# Editing a nanobody against a LytR/CpsA/Psr domain

The target is a LytR/CpsA/Psr regulator C-terminal domain-containing protein from Candidatus Magasanikbacteria.

Target sequence, possibly one domain of the protein: MRQIVSVLFALALWDVSGCTHATGNVEQYAIVVDYSQSLSQMIDRSNCIVPWHRVTEQNFPLKGMKTREAAVVLFKVNEQASATELVEYLERHGLRPAKIEELLAVAENHPNVIEGAVTVSLGSVVQDGQNQASYPSLEWRGGSCILVIRPDKDWDAKSQFLAVVR

Starting nanobody, numbered sequentially along the chain: QVQLQESGGGLVQPGGSLRLSCAASGSIDSYIFVGWYRQAPGKQREQVATIFNNGRINYADSVKGRFTISRDNAKNTVYLQMNSLKPEDTAVYYCNAERYTEDDEPEDSWGQGTQVTVSS

Co-folded model of the target and the binder:
């Protein structure tokens, strides 16, 4: 039997603070996302480094118009799951996969939760010329956040997935 | 992929200074970062200082204010100026450069390492 996700929501207070628990509880994290920003502005605010020209406005057209607060969660899976399976699981549980905007906002607002992990947002998809789906991912390398685009075959034990609470 | 060669290590007294150099066999402009890691006996290799292709620099907390990383692109060389050296800075220092391939895979180049010993 595949066990995709065991997600425990613990809200310490009505405020939006959160942290990662050593006991396996999953906290909500508050983020502020200015959806009117350009991709370049979001990258700058995140302090993430972008390798050669993979993250572009052409690949991620952003059309938001306002600033919003959101609650996000991070989760891991115990065994291999496809992006489709994870998205369906999230939707059944009142979550949506994060987009690149929320991914960059987490790096800006909560850099400590992405250190040492690979953080994936399934809500922004890039197709290559062979229709292979790839997803924005944050990796921690060289002492900094690196924004890359990865297919699902590259996920490993350090991979975690960002979801937005609906 | 480039080859890296460190120089400048040695024995120095506490409070002293050393300058490490890392010469690359070719251009490092396409590398996302170049920098210095170190490994003391019985410890994990740790990041010391990195300089990214956009000019951003990271330092380990333990060396901030004492160490300075710089690079000379015309010479394909990265430097680590180490001041106010302490016994806990004793380690083998490795130059590292990392790039992402066309398949978006990280590819590391490492030097052979140079010993730095801080001792009275």
């Amino acid at each position: 039997m595949r066990q995709i996700v065991s997600v425990l929501f613990a809200l310490a207070l009505w405020d939006v603070s959160g942290c990662t628990h050593a006991t396996g509880n999953v906290e909500q994290y508050a983020i502020v996302v200015d959806y009117s920003q350009s991709l370049s502005q979001m990258i700058d605010r995140s302090n993430c480094i972008v390798p050669w020209h993979r993250v572009t406005e052409q690949n991620f057209p952003l059309k938001g118009m306002k600033t919003r607060e959101a609650a996000v969660v991070l989760f891991k899976v115990n065994e291999q799951a496809s992006a489709t399976e994870l998205v369906e699981y999230l939707e059944r549980h009142g979550l949506r996969p994060a987009k690149i905007e929320e991914l960059l906002a987490v790096a800006e607002n909560h850099p400590n939760v992405i250190e040492g992990a690979v953080t994936v947002s399934l809500g922004s998809v890039v197709q290559d010329g062979q229709n292979q789906a790839s997803y924005p991912s944050l990796e921690w390398r060289g002492g900094s956040c690196i924004l890359v685009i990865r297919p699902d075959k590259d996920w490993d034990a350090k991979s975690q997935f960002l979801a937005v609470v609906r | 992929q480039v080859q890296l060669q460190e120089s400048g290590g040695g024995l120095v007294q506490p409070g002293g200074s050393l300058r490490l150099s890392c010469a690359a066999s070719g251009s490092i402009d396409s590398y996302i970062f170049v920098g210095w890691y170190r490994q003391a006996p019985g410890k994990q290799r740790e990041q010391v200082a990195t300089i990214f292709n956009n000019g951003r620099i990271n330092y380990a907390d333990s060396v901030k204010g004492r160490f300075t990383i710089s690079r000379d692109n015309a010479k394909n060389t990265v430097y680590l100026q180490m001041n106010s050296l302490k016994p806990e800075d004793t380690a083998v220092y490795y130059c590292n450069a990392e790039r992402y391939t066309e398949d978006d895979e990280p590819e590391d180049s490492w030097g052979q390492g140079t010993q730095v010993t801080v001792s009275s």

All structures and binding changes here are computer predictions, not experimental observations.

## Trial 1: N53V

The binder's Asn53, in CDR2, had no steady contact with the target. With N53V, binding was predicted to be poorer than for the starting design, which remained the current lead. The variant could not be placed reliably on the target, and the contacts do not explain why.

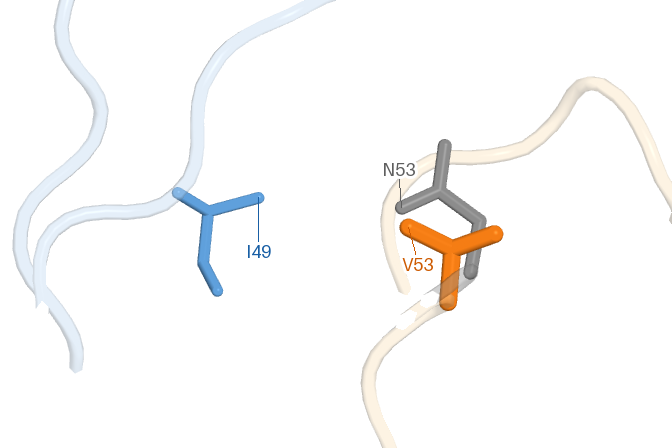
N53V near the target's Ile49, with the old side chain in gray, the new one in orange and target residues in blue. In every panel, a dashed line is a polar contact in that particular model; the description keeps to bonds found in a majority of the models.

## Trial 2: F33V + R56D + D104N

The binder's Phe33 (CDR1) rested against the target's Arg141 and Gly142. Its Arg56 (CDR2) hydrogen-bonded to the target's Asn47 backbone and Ser144, and its Asp104 (CDR3) to the target's Ile149 and Arg150.

Modelling placed the trio below the current lead, with no dependable pose. Shrinking the ring or reversing the charge at 56 could each have been responsible.

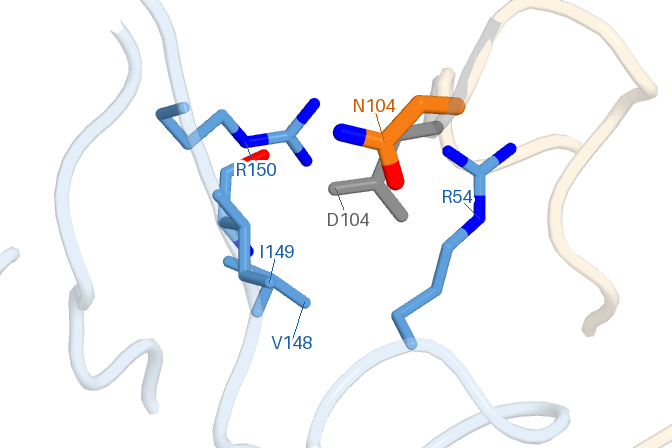
D104N, laid onto the earlier design's pose, beside the target's Arg54, Val148, Ile149 and Arg150.

## Trial 3: D104N

This edit changed only the binder's Asp104, the partner of the target's Ile149 and Arg150. Predicted engagement was comparable, so the current lead stayed.

Asn104 kept both hydrogen bonds and added packing against the target's Trp52. The charge appeared dispensable, which pointed to F33V, R56D or both as the trouble in trial 2.

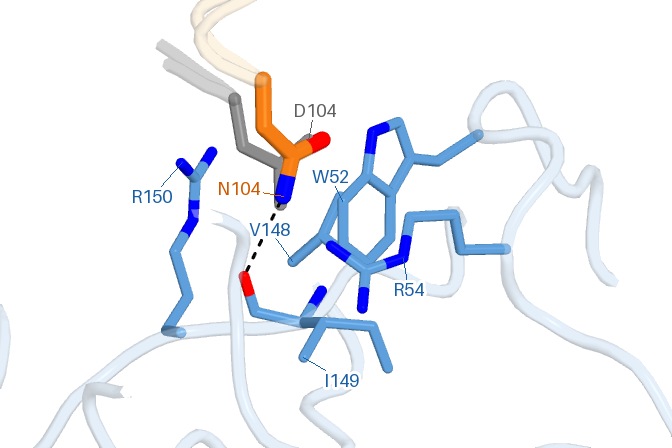
D104N with the target's Trp52, Arg54, Ile149 and Arg150.

## Trial 4: Y100K + D104S

The binder's Tyr100 (CDR3) lay against the target's Pro51, Arg141, Ile146 and Val148 and hydrogen-bonded to Glu139. The binder's Asp104 again gave way, now to serine.

The pair left the modelled hold looser, and no trustworthy pose emerged. Lysine probably suited this largely hydrophobic patch beside an arginine poorly, though serine may have contributed.

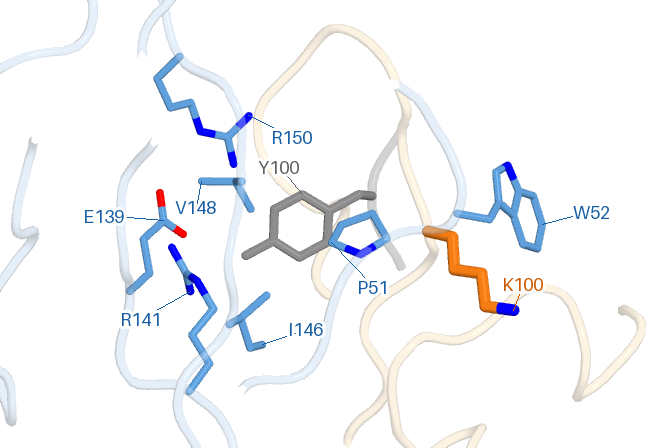
Y100K among the target's Pro51, Glu139, Arg141, Ile146 and Val148.

## Trial 5: F33Y + F52I + R56Y

The binder's Phe52 (CDR2) covered the target's Ile49, Gly142 and Ser144. It changed together with Phe33, which shared the target's Gly142, and the hydrogen-bonding Arg56.

With these edits, binding was expected to be far poorer, and placement was uncertain. Flat rings can lie close against glycine, so losing one at 52 may have hurt, as might either tyrosine.

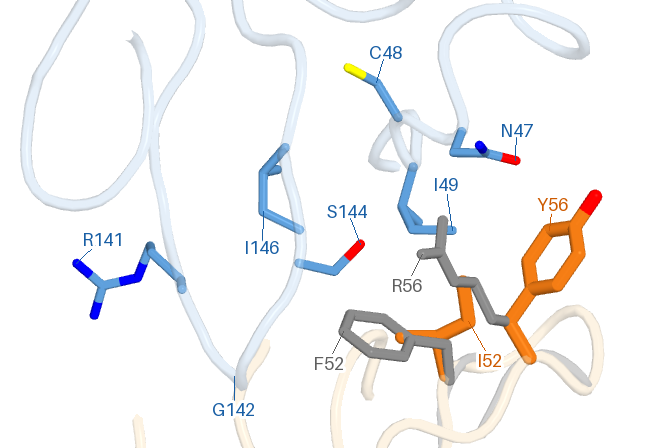
R56Y and F52I, laid onto the earlier design's pose, near the target's Asn47, Ile49, Gly142 and Ser144.

## Trial 6: N54S + R56K

The binder's Asn54 (CDR2) only grazed the target's Ile49, while Arg56 bridged the target's Asn47 and Ser144. The prediction put this pair level with the current lead, and it was not kept.

Ser54 remained peripheral. Lys56 preserved both hydrogen bonds and leaned on the target's Ile49 and Ser144, suggesting that another long, positive donor could do arginine's job.

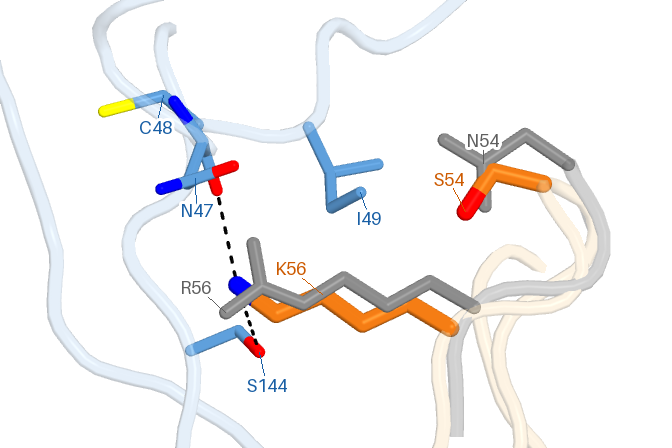
R56K and N54S beside the target's Asn47, Ile49 and Ser144.

## Trial 7: I32V + T50L

The binder's Ile32 (CDR1) nestled against the target's Ile49, Pro51 and Ile146. Its Thr50 (CDR2) touched the target's Gly142 and hydrogen-bonded to that backbone. Computed engagement was about the same, leaving the current lead in place.

Val32 reached only the target's Ile49, and Leu50 touched Gly142 without the bond. The binder's Arg56 and Asn58 lost bonds too, but new packing by its Gln47 and Asn54 may have compensated.

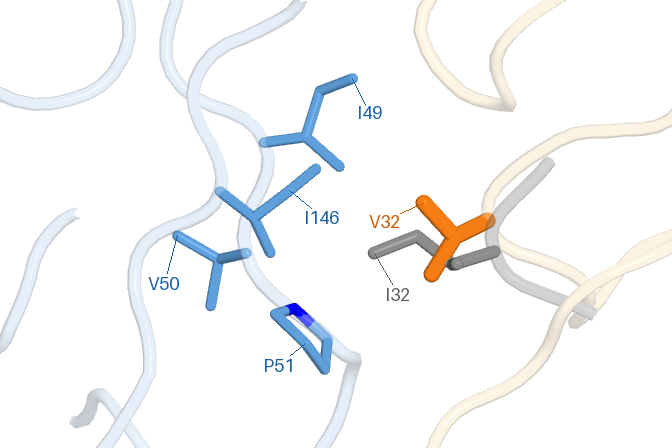
I32V against the target's Ile49, Pro51 and Ile146.

## Trial 8: I32L + D103P

The binder's Ile32 sat on the target's Ile49, Pro51 and Ile146, while Asp103 (CDR3) just brushed the target's Arg54. The pair tightened the predicted hold and became the current lead.

Leu32 touched the target's Pro51 and Ile146, Pro103 skimmed Arg150, and the binder's framework residue Gln47 met the target's Gly142. Leucine may have fitted better, or proline may have stiffened the loop; the trial could not separate them.

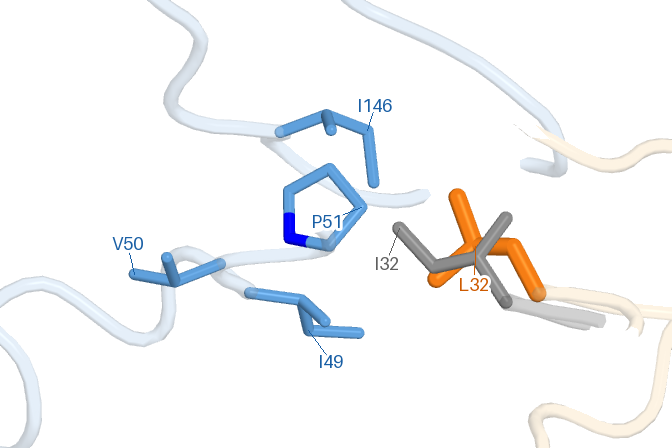
I32L with the target's Ile49, Pro51 and Ile146.

## Trial 9: F33P + F52M

The binder's Phe33 and Phe52 both pressed on the target's Gly142, with the former also on Arg141 and the latter on Ile49, Ser144 and Ile146. Binding was predicted to be much poorer with these replacements.

No reliable pose was found. Losing both rings probably removed close packing, and proline may also have distorted the binder's backbone.

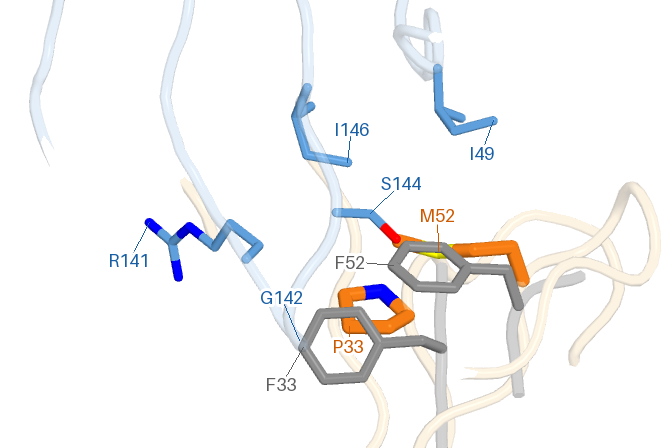
F52M and F33P near the target's Ile49, Arg141, Gly142, Ser144 and Ile146.

## Trial 10: T50Y + E105W

The binder's Thr50 bonded to the target's Gly142 backbone, and Glu105 (CDR3) now formed a salt bridge with the target's Arg150. Modelling placed the pair far below the current lead, without a convincing pose.

Leucine had been tolerated at 50, so tyrosine's bulk seemed a likelier problem than the missing threonine bond. Trading the salt bridge for tryptophan was another possible cause.

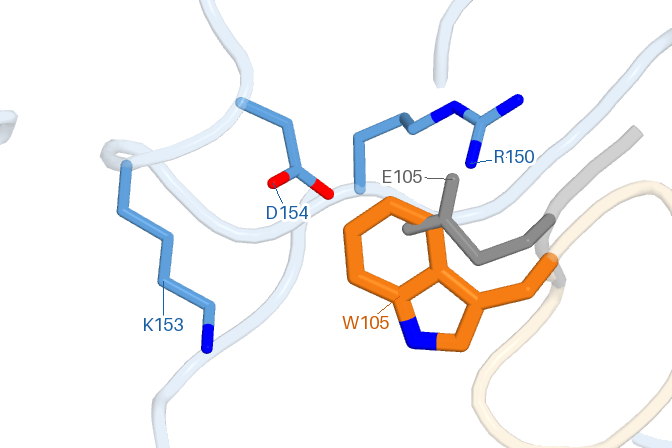
E105W near the target's Arg150, Lys153 and Asp154.

## Trial 11: Y100W

The binder's Tyr100 touched the target's Pro51, Arg141, Ile146 and Val148, hydrogen-bonding to Glu139 and Arg141. Predicted engagement improved, and Y100W joined the current lead.

Trp100 gave up those bonds and the Ile146 contact but reached the target's Arg150, while the binder's Glu98 gained packing on Arg141. The broader ring, touching two arginines, plausibly outweighed the losses.

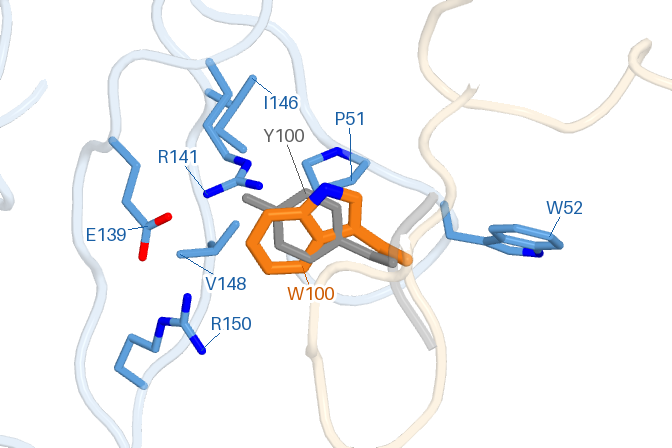
Y100W amid the target's Pro51, Glu139, Arg141, Val148 and Arg150.

## Trial 12: L32S + F52L

The binder's Leu32 lay on the target's Pro51 and Ile146, and Phe52 on the target's Ile49, Gly142 and Ser144. These edits left the computed hold far looser, with no settled pose.

Serine offered little to a hydrophobic patch, and leucine lacked a flat face. Either might explain the drop.

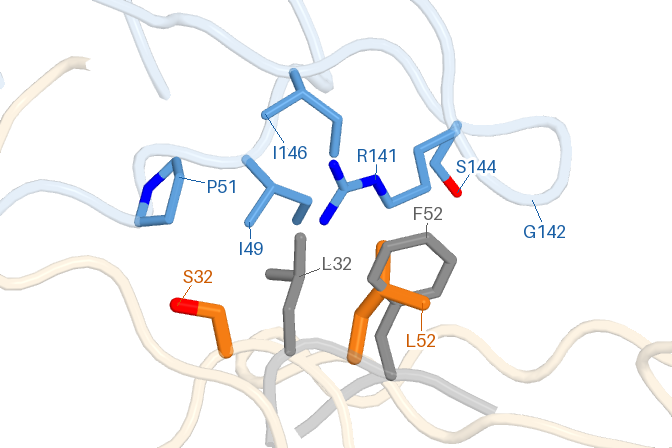
F52L and L32S beside the target's Ile49, Pro51, Gly142 and Ile146.

## Trial 13: E102Y

The binder's Glu102 (CDR3) had no lasting partner on the target. With E102Y, binding was expected to be comparable, and the edit was not carried forward.

Tyr102 settled against the target's Trp52 and Arg54, but the binder's Asp104 lost its backbone bond to the target's Arg150. Gain and loss may have cancelled.

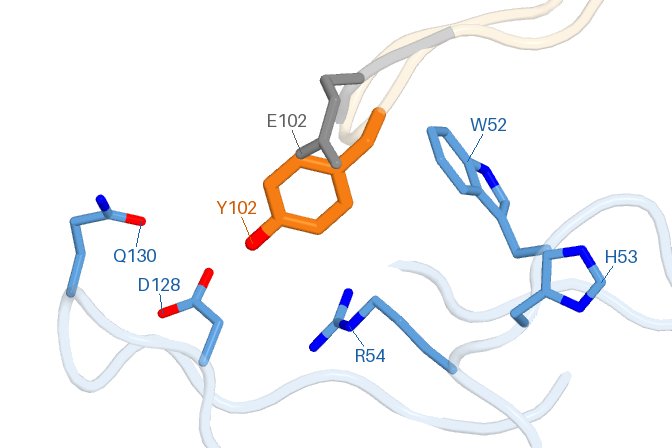
E102Y near the target's Trp52, His53 and Arg54.

## Trial 14: L32E + N58H + R99M

The binder's Leu32 touched the target's Pro51 and Ile146. Its Asn58 (CDR2) hydrogen-bonded to the target's Ser144 and the backbones of Gly142 and Gly143, while Arg99 (CDR3) made no steady contact.

The prediction put the trio well below the current lead and could not place it confidently. A charge on the hydrophobic patch and disruption of asparagine's bonds were both plausible causes.

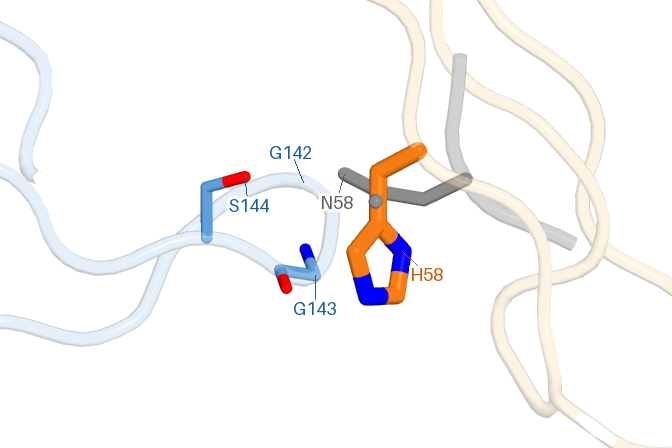
N58H beside the target's Gly142, Gly143 and Ser144.

## Trial 15: S30A + L32I

The binder's Ser30 (CDR1) had no regular target contact, and Leu32 rested on the target's Pro51 and Ile146. Modelled engagement was reduced.

Ala30 also lacked a partner, Ile32 touched only the target's Pro51, and the binder's Asn58 lost two hydrogen bonds. This hinted that leucine had helped in trial 8, although S30A clouded the comparison.

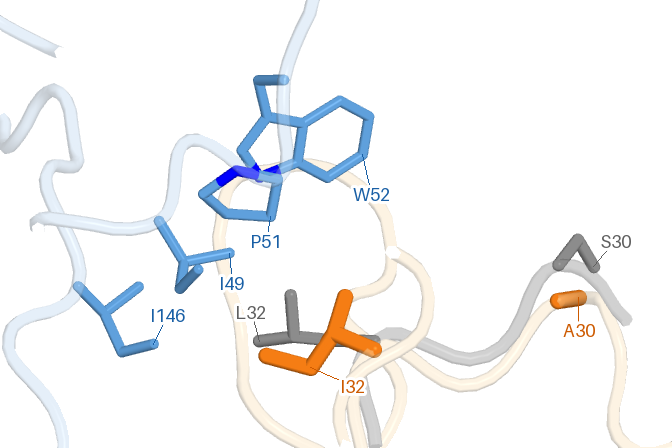
L32I and S30A near the target's Ile49, Pro51 and Ile146.

## Trial 16: E98V + W100Y + D104G

In CDR3, the binder's Glu98 formed a salt bridge with the target's Arg141. Its Trp100 touched the target's Pro51, Arg141, Val148 and Arg150, and Asp104 made a backbone bond to that Arg150. Together the edits tightened the predicted hold and became the current lead.

Val98 still leaned on Arg141, Tyr100 regained the target's Ile146 and Glu139, and Gly104 had no steady contact. The binder's Leu32 picked up the target's Ile49, and Arg56 bonded to Ser144. Since tryptophan had beaten tyrosine earlier, the preference at 100 probably depended on its neighbours. No single edit could be credited.

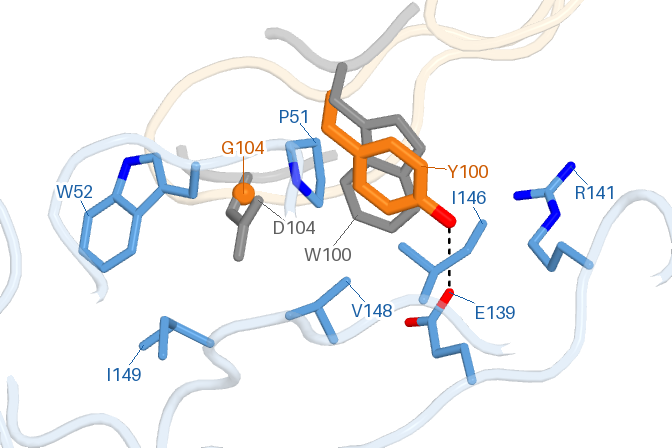
W100Y and D104G with the target's Pro51, Glu139, Ile146, Val148 and Ile149.

## Trial 17: V98L

The binder's Val98 sat against the target's Arg141. With V98L, binding was predicted to be about the same, so valine stayed.

Leu98 kept that contact, while the binder's Leu32 lost the target's Ile49 and Pro51. The extra carbon apparently bought nothing.

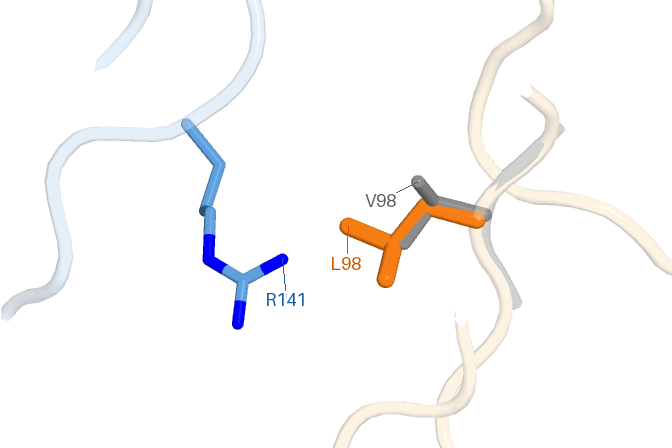
V98L beside the target's Arg141.

## What the predictions favor

The best design came from trial 16 and differed from the start by I32L + E98V + D103P + D104G. It was predicted to bind far better than the starting nanobody, with moderate confidence in its interface.

Final sequence: QVQLQESGGGLVQPGGSLRLSCAASGSIDSYLFVGWYRQAPGKQREQVATIFNNGRINYADSVKGRFTISRDNAKNTVYLQMNSLKPEDTAVYYCNAVRYTEPGEPEDSWGQGTQVTVSS

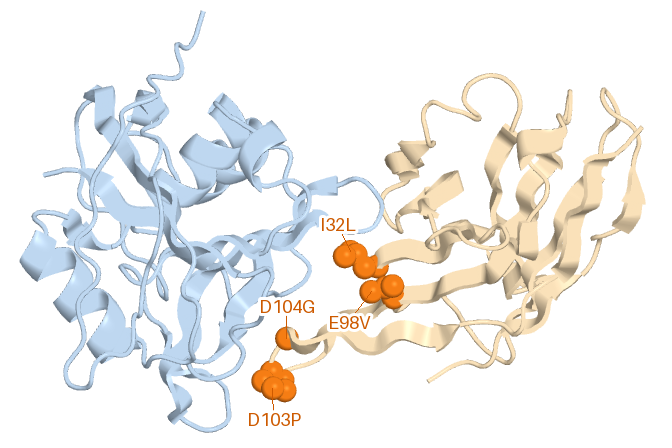
The final complex, with the target pale blue, the binder pale orange and side chains that differ from the start as orange spheres.

The predictions favor covering the target's Ile49, Pro51, Ile146 and Val148 with a hydrophobic residue at binder position 32, preferably leucine, and an aromatic one at 100. Around the target's Gly142 to Ser144, they favor keeping the binder's Phe33, Phe52 and Asn58, a modest side chain at 50, and arginine or lysine at 56. The target's Arg141 was met by the binder's Phe33, Val98 and Pro106 and a salt bridge from Asp108. Acidic residues at binder positions 98 and 104 appeared optional.

The changes to avoid on the binder are polar or charged residues at 32, lysine at 100, aspartate or tyrosine at 56, tyrosine at 50, and replacement of Phe33, Phe52 or Asn58. Each was tried only alongside other edits, so these warnings are inferences. Valine at 53 lowered predicted binding by itself, even though the asparagine it replaced had no steady contact with the target.